# Mutations in a helical minibinder against a bacterial GFA

The target was a bacterial glutathione-dependent formaldehyde-activating protein (GFA), with the sequence: MSTINLNTQCLCKKVSINVAEAKPHIDSCHCAICRKWAGGPLLAIDCGTNVNFEGEDHIKVYNSSEWAERGFCNQCGTHLFYRLKEANQYIMPAGLFDSLDHLDSAEFTTQIFIDEKPAYYDFANQTKMMTGEEVFAAYSQE

The starting design was a three-helix minibinder of 63 residues: GLTKEQRDDFQDMAFAFIMFHLHNDDPEEKKKFREMFRKIAKAYGGDYLHFFRSLEKLAEKLQ

Structure prediction before any mutation:
């Protein structure tokens, strides 16, 4: 699978991020948790494990679950990552990276929890779609 | 049904599973991810382990 390198800074520039071997797929999550965190659907990119930060003393971490934490800049509030702790896997808002704006290999491929999307927006893109109903079906069947 | 707390946890677990598996083709990485999450689900027990097993089936369909 092709990968790309990415770099960015938070809005106040106190935190810099360098990513090696990112997978250039963009996926959206429409669930209530992601919308509260992102201020809209989360448009996410999988940045993998090869992530380096500068200005780490400006990163505040919220330990959101036993398996995940969320990082943001303590000065400007820029949301930086969702990290799977044991795997050291970084999932980041695609909007952090200006280089994705015009990159042909950056593809919006999948929308998840589409049945939780509020009525006030739609994406024009043709994507794969997954519902929360599909995700929870096996659990509710006992 | 699910409690509010369980639904929130399960939704975040599902997010992690789907995002990891949508574009990952490496069988060893998938195996390690599944083993890590199984340990967490077992520690919670009961409904979390049941939901984890349903996520494993979903992840197989994403391949």
């Amino acid at each position: 699978m092709s990968t790309i390198n990415l770099n960015t800074q938070c809005l106040c520039k106190k935190v810099s991020i360098n990513v090696a071997e990112a997978k250039p797929h963009i996926d959206s999550c429409h669930c209530a948790i992601c919308r509260k965190w992102a201020g809209g659907p989360l448009l996410a990119i999988d940045c993998g494990t090869n992530v380096n930060f500068e200005g780490e003393d400006h990163i505040k971490v919220y330990n959101s679950s036993e398996w995940a934490e969320r990082g943001f800049c303590n000065q400007c509030g820029t949301h930086l990552f969702y990290r799977l702790k044991e795997a050291n896997q970084y999932i980041m808002p695609a909007g952090l990276f200006d280089s994705l704006d015009h990159l042909d290999s950056a593809e919006f491929t999948t929308q998840i929890f589409i049945d939780e999307k509020p009525a006030y927006y739609d994406f024009a893109n043709q994507t794969k779609m997954m519902t929360g109903e599909e995700v929870f079906a096996a659990y509710s069947q006992e | 049904g699910l409690t509010k707390e369980q639904r929130d946890d399960f939704q975040d677990m599902a997010f992690a599973f789907i995002m990891f598996h949508l574009h990952n083709d490496d069988p060893e990485e998938k195996k390690k991810f599944r083993e890590m999450f199984r340990k967490i689900a077992k520690a919670y027990g009961g409904d979390y382990l049941h939901f984890f097993r349903s996520l494993e089936k979903l992840a197989e369909k994403l391949q």

The binder's first helix lay across the target, setting Phe15 among the target's Cys29, Cys34, Leu42, Tyr82, Ile91 and Ile112. The second helix reached the target's Glu66, Trp67 and Glu86, and the third ran along its C-terminal stretch from Met130 to Tyr139.

All structures and binding outcomes here were computed, and none was measured. Each mutant was compared with the baseline, the best design up to that point. Mutated residues belong to the binder, and the partners they touch belong to the target.

## Asp8 to Ala and His23 to Asn

Asp8 rested against Ile33, while His23 lay on His25 and hydrogen-bonded to Asp27. Following these mutations, the complex showed impaired predicted binding. Asn23 kept the Asp27 bond and reached Lys23 and Asp46, but left His25, and Ala8 only grazed Ile33. The smaller side chains may have covered the surface less well.

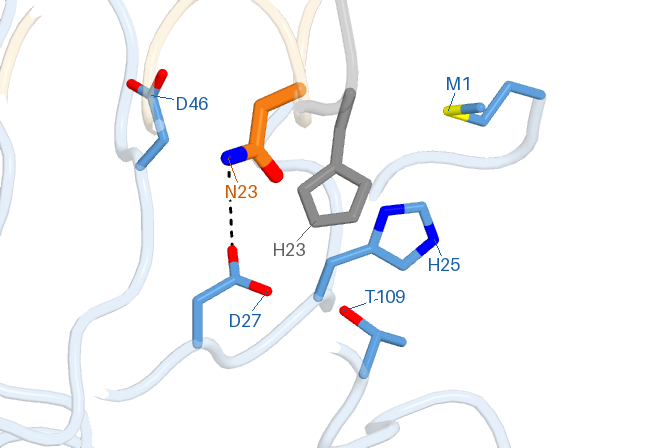
His23 to Asn near Met1, His25, Asp27, Asp46 and Thr109, with the old side chain gray, the new one orange and target residues blue. These views use one predicted model apiece and draw its polar contacts as dashes; the text goes by what most predictions agree on, which may be fewer bonds.

## Phe20 to Tyr and Leu22 to Pro

Phe20 touched Gln89, and Leu22 met Asp27 and Thr110. The predicted effect on binding was a large reduction. No reliable bound arrangement emerged. Proline lacks the amide hydrogen that a helix needs, which made it the likelier cause.

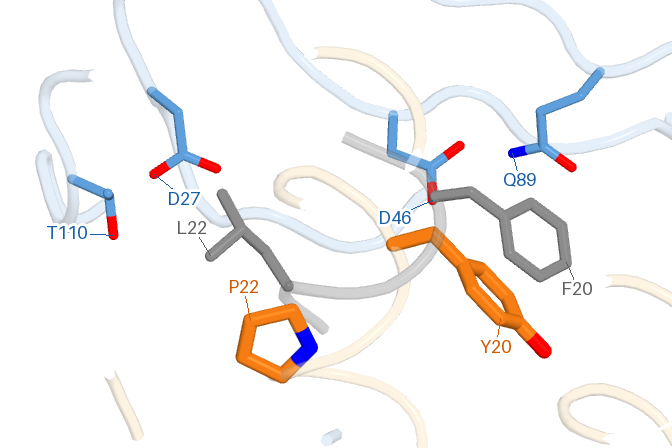
Phe20 to Tyr and Leu22 to Pro, with Asp27, Asp46, Gln89 and Thr110.

## Ala14 to Met and Ser54 to Tyr

Ala14 sat just within reach of Phe113 and Val135, and Ser54 lay against Ala138. With both enlarged, the target was predicted to be engaged far worse than by the baseline. The binder's placement became uncertain, perhaps because one or both sites lacked room.

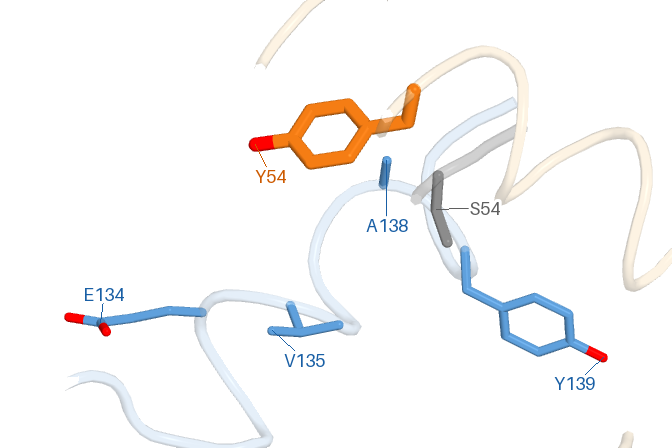
Ser54 to Tyr beside Glu134, Val135, Ala138 and Tyr139.

## Asp8 to Tyr and Leu58 to Lys

Asp8 contacted Ile33, and Leu58 contacted Met130. After these mutations, computed binding was severely impaired, and no trustworthy complex formed. A ring at position 8 may have been too bulky, or a charge may have suited the nonpolar Met130 poorly.

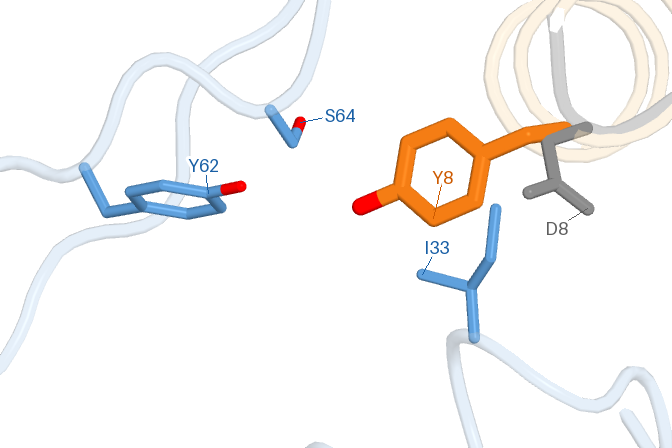
Asp8 to Tyr near Ile33, Tyr62 and Ser64.

## Asp8 to Glu and Asp12 to Leu

Asp8 touched Ile33, while Asp12 formed a salt bridge with Arg70 and hydrogen bonds with Trp67 and Tyr82. The effect on modelled binding was a steep drop. Glu8 still met Ile33, and Leu12 lay against Cys34 and Tyr82 with none of the former polar bonds. Leaving Arg70 without its counter-charge was probably costly.

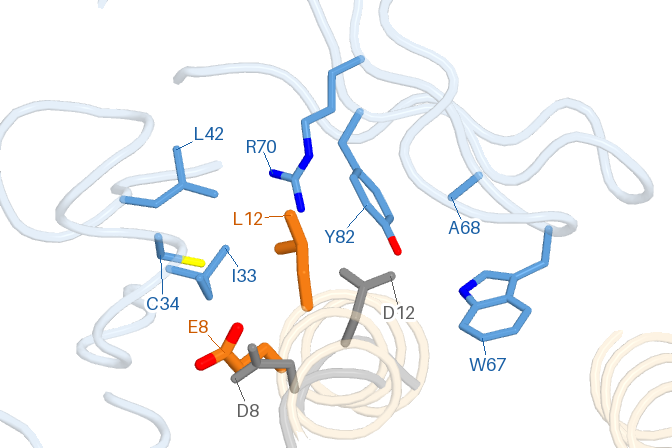
Asp12 to Leu and Asp8 to Glu, with Ile33, Cys34, Trp67, Arg70 and Tyr82.

## Ala16 to Glu and His23 to Arg

Ala16 faced Leu84, and His23 engaged His25 and Asp27. With these mutations in place, predicted engagement was far weaker than the baseline's. The complex could not be modelled with confidence. Glutamate may have forced a charge into a tight, nonpolar space.

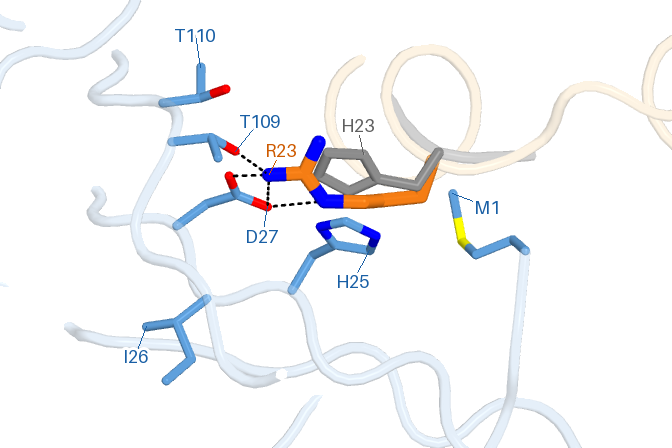
His23 to Arg near His25, Asp27, Thr109 and Thr110.

## Asp8 to Ala and Gln11 to Lys

Asp8 bordered Ile33, and Gln11 touched Cys31 and Phe113 while hydrogen-bonding to Glu116. Following the mutations, predicted binding was greatly impaired. Lys11 formed a salt bridge with Glu116 but left Cys31, Ala8 scarcely reached Ile33, and the binder's Asp12 rearranged its hydrogen bonds. The new charge pair apparently did not compensate for the altered fit.

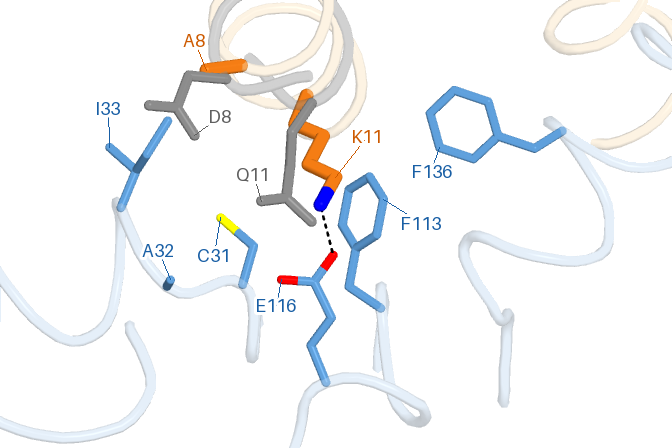
Gln11 to Lys and Asp8 to Ala, with Cys31, Ile33, Phe113, Glu116 and Phe136.

## Asp8 to Glu and Phe20 to Tyr

Asp8 lay on Ile33 and Phe20 on Gln89. The computed effect of these conservative mutations was a reduction in binding. Both new residues kept the same partners, and shifts elsewhere were small, so the contacts offered no clear explanation.

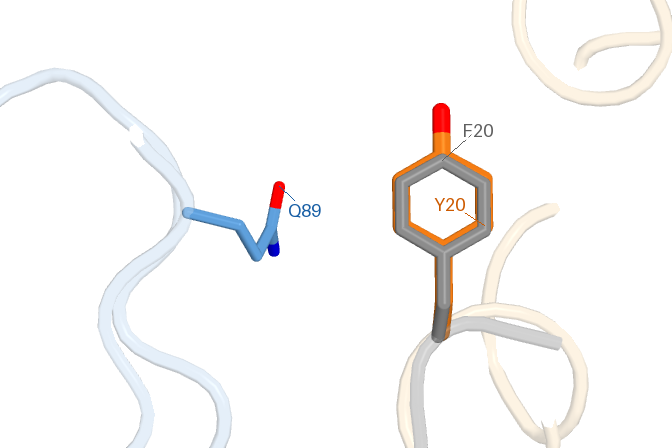
Phe20 to Tyr beside Gln89.

## Tyr44 to Lys and Leu58 to Phe

Tyr44 rested against Glu66, and Leu58 touched only Met130. With both mutations in place, the target was predicted to be engaged better than by the baseline. Lys44 added a salt bridge with Glu66, while Phe58 spread across Met130, Glu134 and Val135. Charge pairing and broader nonpolar contact could each have helped. This mutant became the baseline.

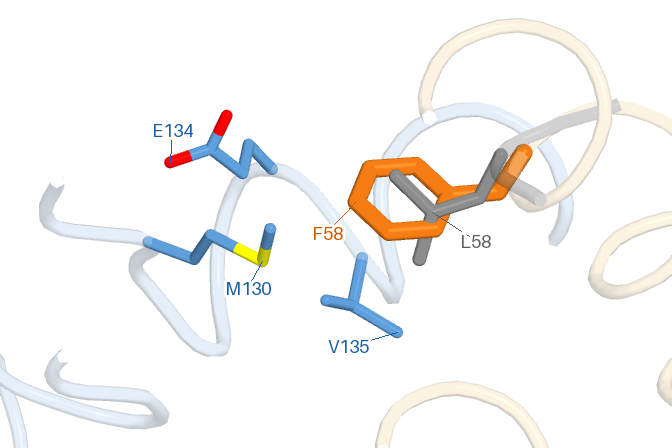
Leu58 to Phe against Met130, Glu134 and Val135.

## Phe20 to Tyr and Phe51 to Lys

Phe20 touched Gln89, and Phe51 lay against Phe136 and Tyr139. Following these mutations, the complex showed improved predicted binding. Both residues kept their partners, while the binder's Asp12 shifted its hydrogen bonding toward Ser64 and Ser65. Lysine can lay its aliphatic stem along aromatic rings and leave its charge in water, which may have suited this site. Tyr20 had also appeared in poorer mutants, so its share was unclear. Both mutations joined the baseline.

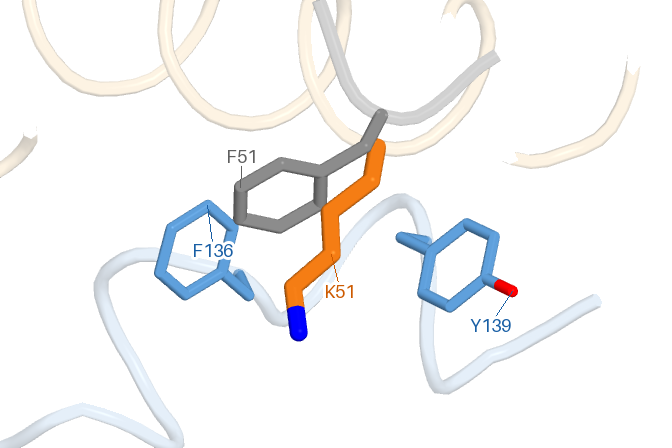
Phe51 to Lys beside Phe136 and Tyr139.

## Asp12 to Tyr and Tyr48 to Glu

Asp12 now bonded to Ser64, Ser65, Arg70 and Tyr82, and Tyr48 lay against Trp67 and hydrogen-bonded to it. The predicted effect was a large loss of binding, with no dependable placement of the binder. Removing either the carboxylate at 12 or the ring at 48 could have been responsible.

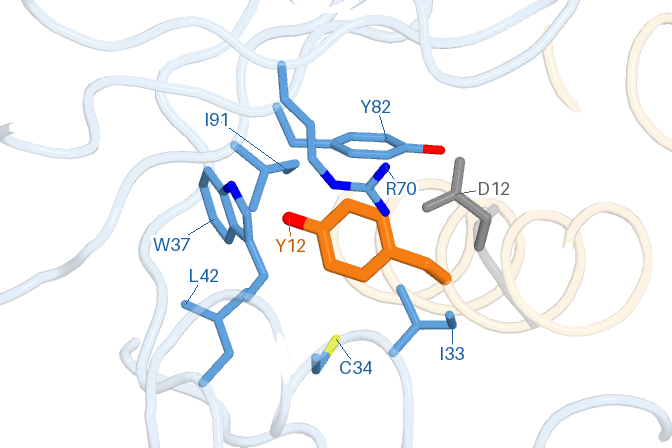
Asp12 to Tyr among Ile33, Cys34, Trp37, Leu42, Arg70 and Tyr82.

## Gln11 to His and Ala41 to Met

Gln11 touched Cys31 and Ile33 and bonded to Glu116, while Ala41 just brushed Trp67. With these mutations, modelled engagement fell far below the baseline's, and no convincing complex was found. Histidine may have lacked glutamine's flexible reach, or methionine may have crowded Trp67.

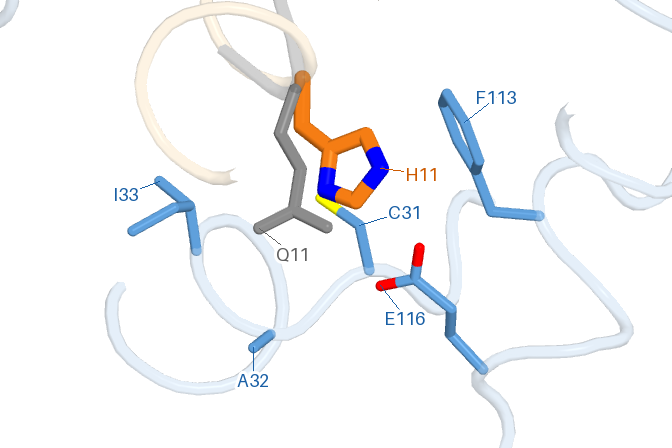
Gln11 to His near Cys31, Ile33, Phe113 and Glu116.

## Asp8 to Tyr and Tyr48 to Met

Asp8 contacted Ile33, and Tyr48 held Trp67. After the mutations, predicted binding was severely impaired and the bound geometry was uncertain. Methionine could not replace the tyrosine's hydrogen bond, although Tyr8, present in an earlier large loss, was equally suspect.

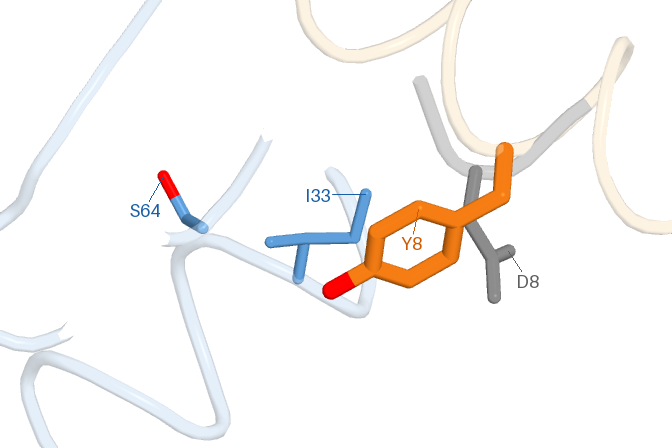
Asp8 to Tyr near Ile33 and Ser64.

## Asp12 to Gln and Met13 to His

Asp12 paired with Arg70 amid its hydrogen bonds, and Met13 lay on Trp67. The effect on computed binding was a sharp reduction. Gln12 touched Ile33 and kept only a hydrogen bond to Arg70, while His13 bonded to Ser65 and Tyr82. These neutral bonds seemed a poor substitute for the salt bridge.

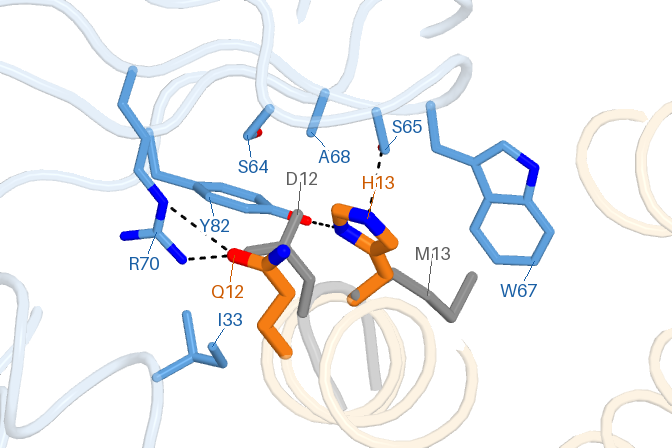
Asp12 to Gln and Met13 to His, with Ser64, Ser65, Trp67, Arg70 and Tyr82.

## Gln11 to His and Ser54 to Lys

Gln11 bonded to Glu116, and Ser54 to the backbone of Phe136, Ala138 and Tyr139. With both replaced, the target was predicted to be engaged far worse, in no well-defined orientation. Lysine was probably too long for serine's close approach to the backbone, though His11 may also have contributed.

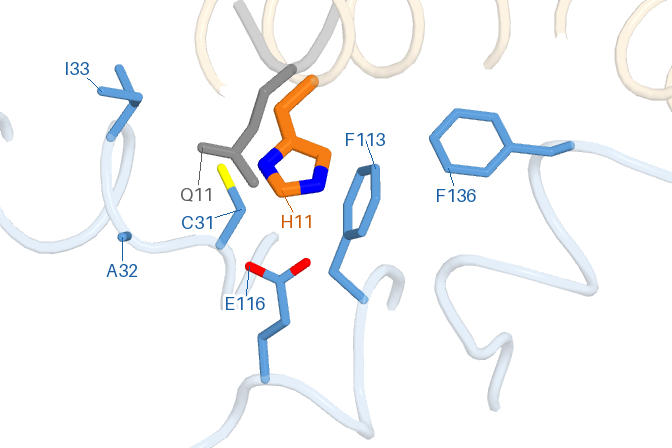
Gln11 to His with Cys31, Ile33, Glu116 and Phe136.

## Asp12 to Phe and Ser54 to Phe

Asp12 bonded to Arg70 and nearby polar groups, and Ser54 to the target's C-terminal backbone. Following these mutations, modelled binding was greatly impaired, and no credible complex remained. Each ring removed hydrogen-bonding groups and probably added too much bulk.

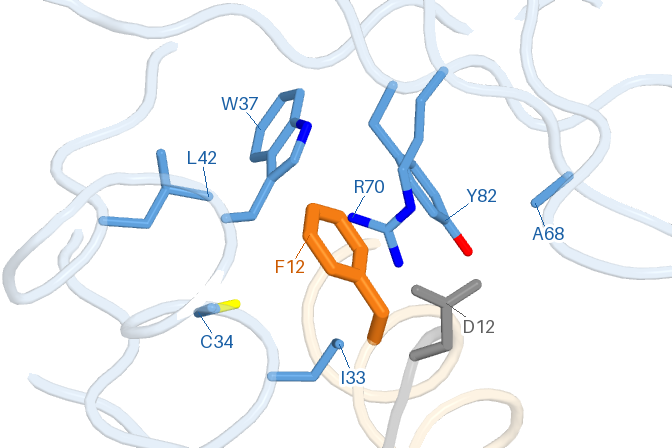
Asp12 to Phe among Ile33, Cys34, Leu42, Arg70 and Tyr82.

## His23 to Arg and Met36 to Ala

His23 engaged Lys23, His25 and Asp27, and Met36 covered Glu86 and Ala87. The predicted effect was a reduction in binding. Arg23 gained a salt bridge with Asp27 and a hydrogen bond to Thr109, but Ala36 hardly reached Glu86. Lost packing may have outweighed the new bonds. That Arg23 fitted here also pointed toward Glu16 as the main problem in its earlier pairing.

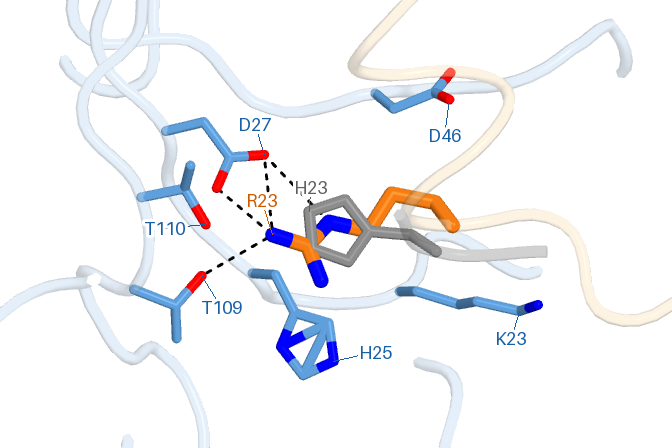
His23 to Arg with Lys23, His25, Asp27 and Thr109.

## Asp9 to Val and Lys51 to Tyr

Asp9 touched Glu66 and Trp67, and Lys51 lay along Phe136 and Tyr139. With these mutations in place, computed engagement was weaker than the baseline's. Tyr51 kept both partners and Val9 kept only Trp67, while the binder's Gln11 slipped away from Cys31 and Ile33. The result was consistent with a preference for lysine over a ring at 51, but did not isolate it.

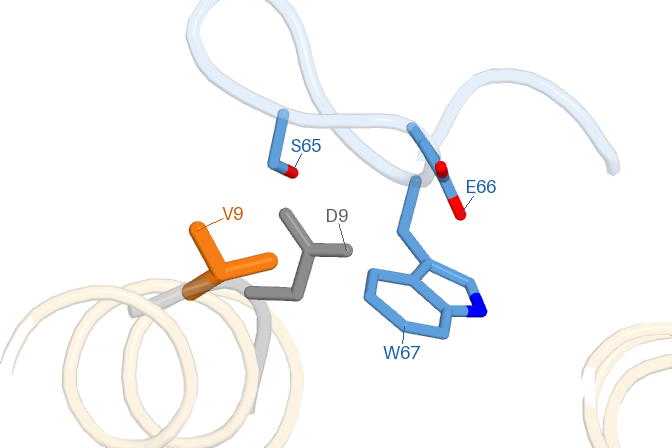
Asp9 to Val beside Ser65, Glu66 and Trp67.

## Asp12 to Asn and Phe15 to Tyr

Asp12 paired with Arg70, and Phe15 filled the pocket lined by Cys29, Leu42, Ile91 and Ile112. Following these mutations, predicted binding was severely impaired, and the binder found no reliable position. Asparagine removed the charge, and tyrosine presumably pushed a hydroxyl into a largely nonpolar pocket.

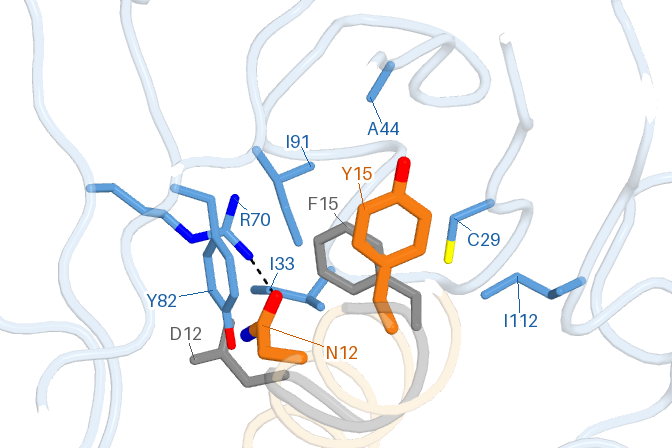
Phe15 to Tyr and Asp12 to Asn, with Cys29, Arg70, Tyr82, Ile91 and Ile112.

## The final design and the target's preferences

The best design carried Phe20 to Tyr, Tyr44 to Lys, Phe51 to Lys and Leu58 to Phe. It was predicted to bind far better than the starting design, with a confidently modelled interface.

Its sequence was: GLTKEQRDDFQDMAFAFIMYHLHNDDPEEKKKFREMFRKIAKAKGGDYLHKFRSLEKFAEKLQ

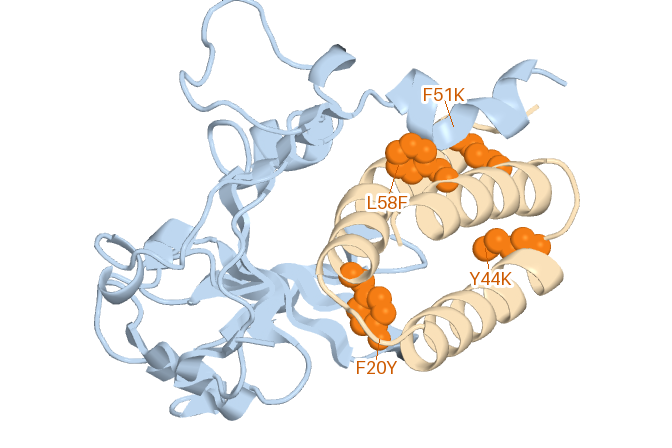
The final complex, with the target pale blue, the binder pale orange and the side chains that differ from the start as orange spheres.

Because mutations came in pairs, preferences at single positions remained inferences. On the first helix, the predictions favored Phe15 in the nonpolar pocket, aspartate at 12 against the target's Arg70, and glutamine at 11 toward its Glu116. Small residues at 14 and 16, Asp8 and His23 were best retained.

On the other helices, they favored lysine at 44 opposite the target's Glu66, methionine at 36 over its Glu86, and tyrosine at 48 against its Trp67. The target's C-terminal stretch appeared to suit lysine at 51, a small hydrogen-bonding serine at 54 and phenylalanine at 58.

The predictions argued against removing the charge at 12, adding bulk at 8 or 54, placing charges at 16 or 58, and putting proline in the first helix. A new salt bridge was no guarantee of better predicted binding when nearby or accompanying contacts were lost.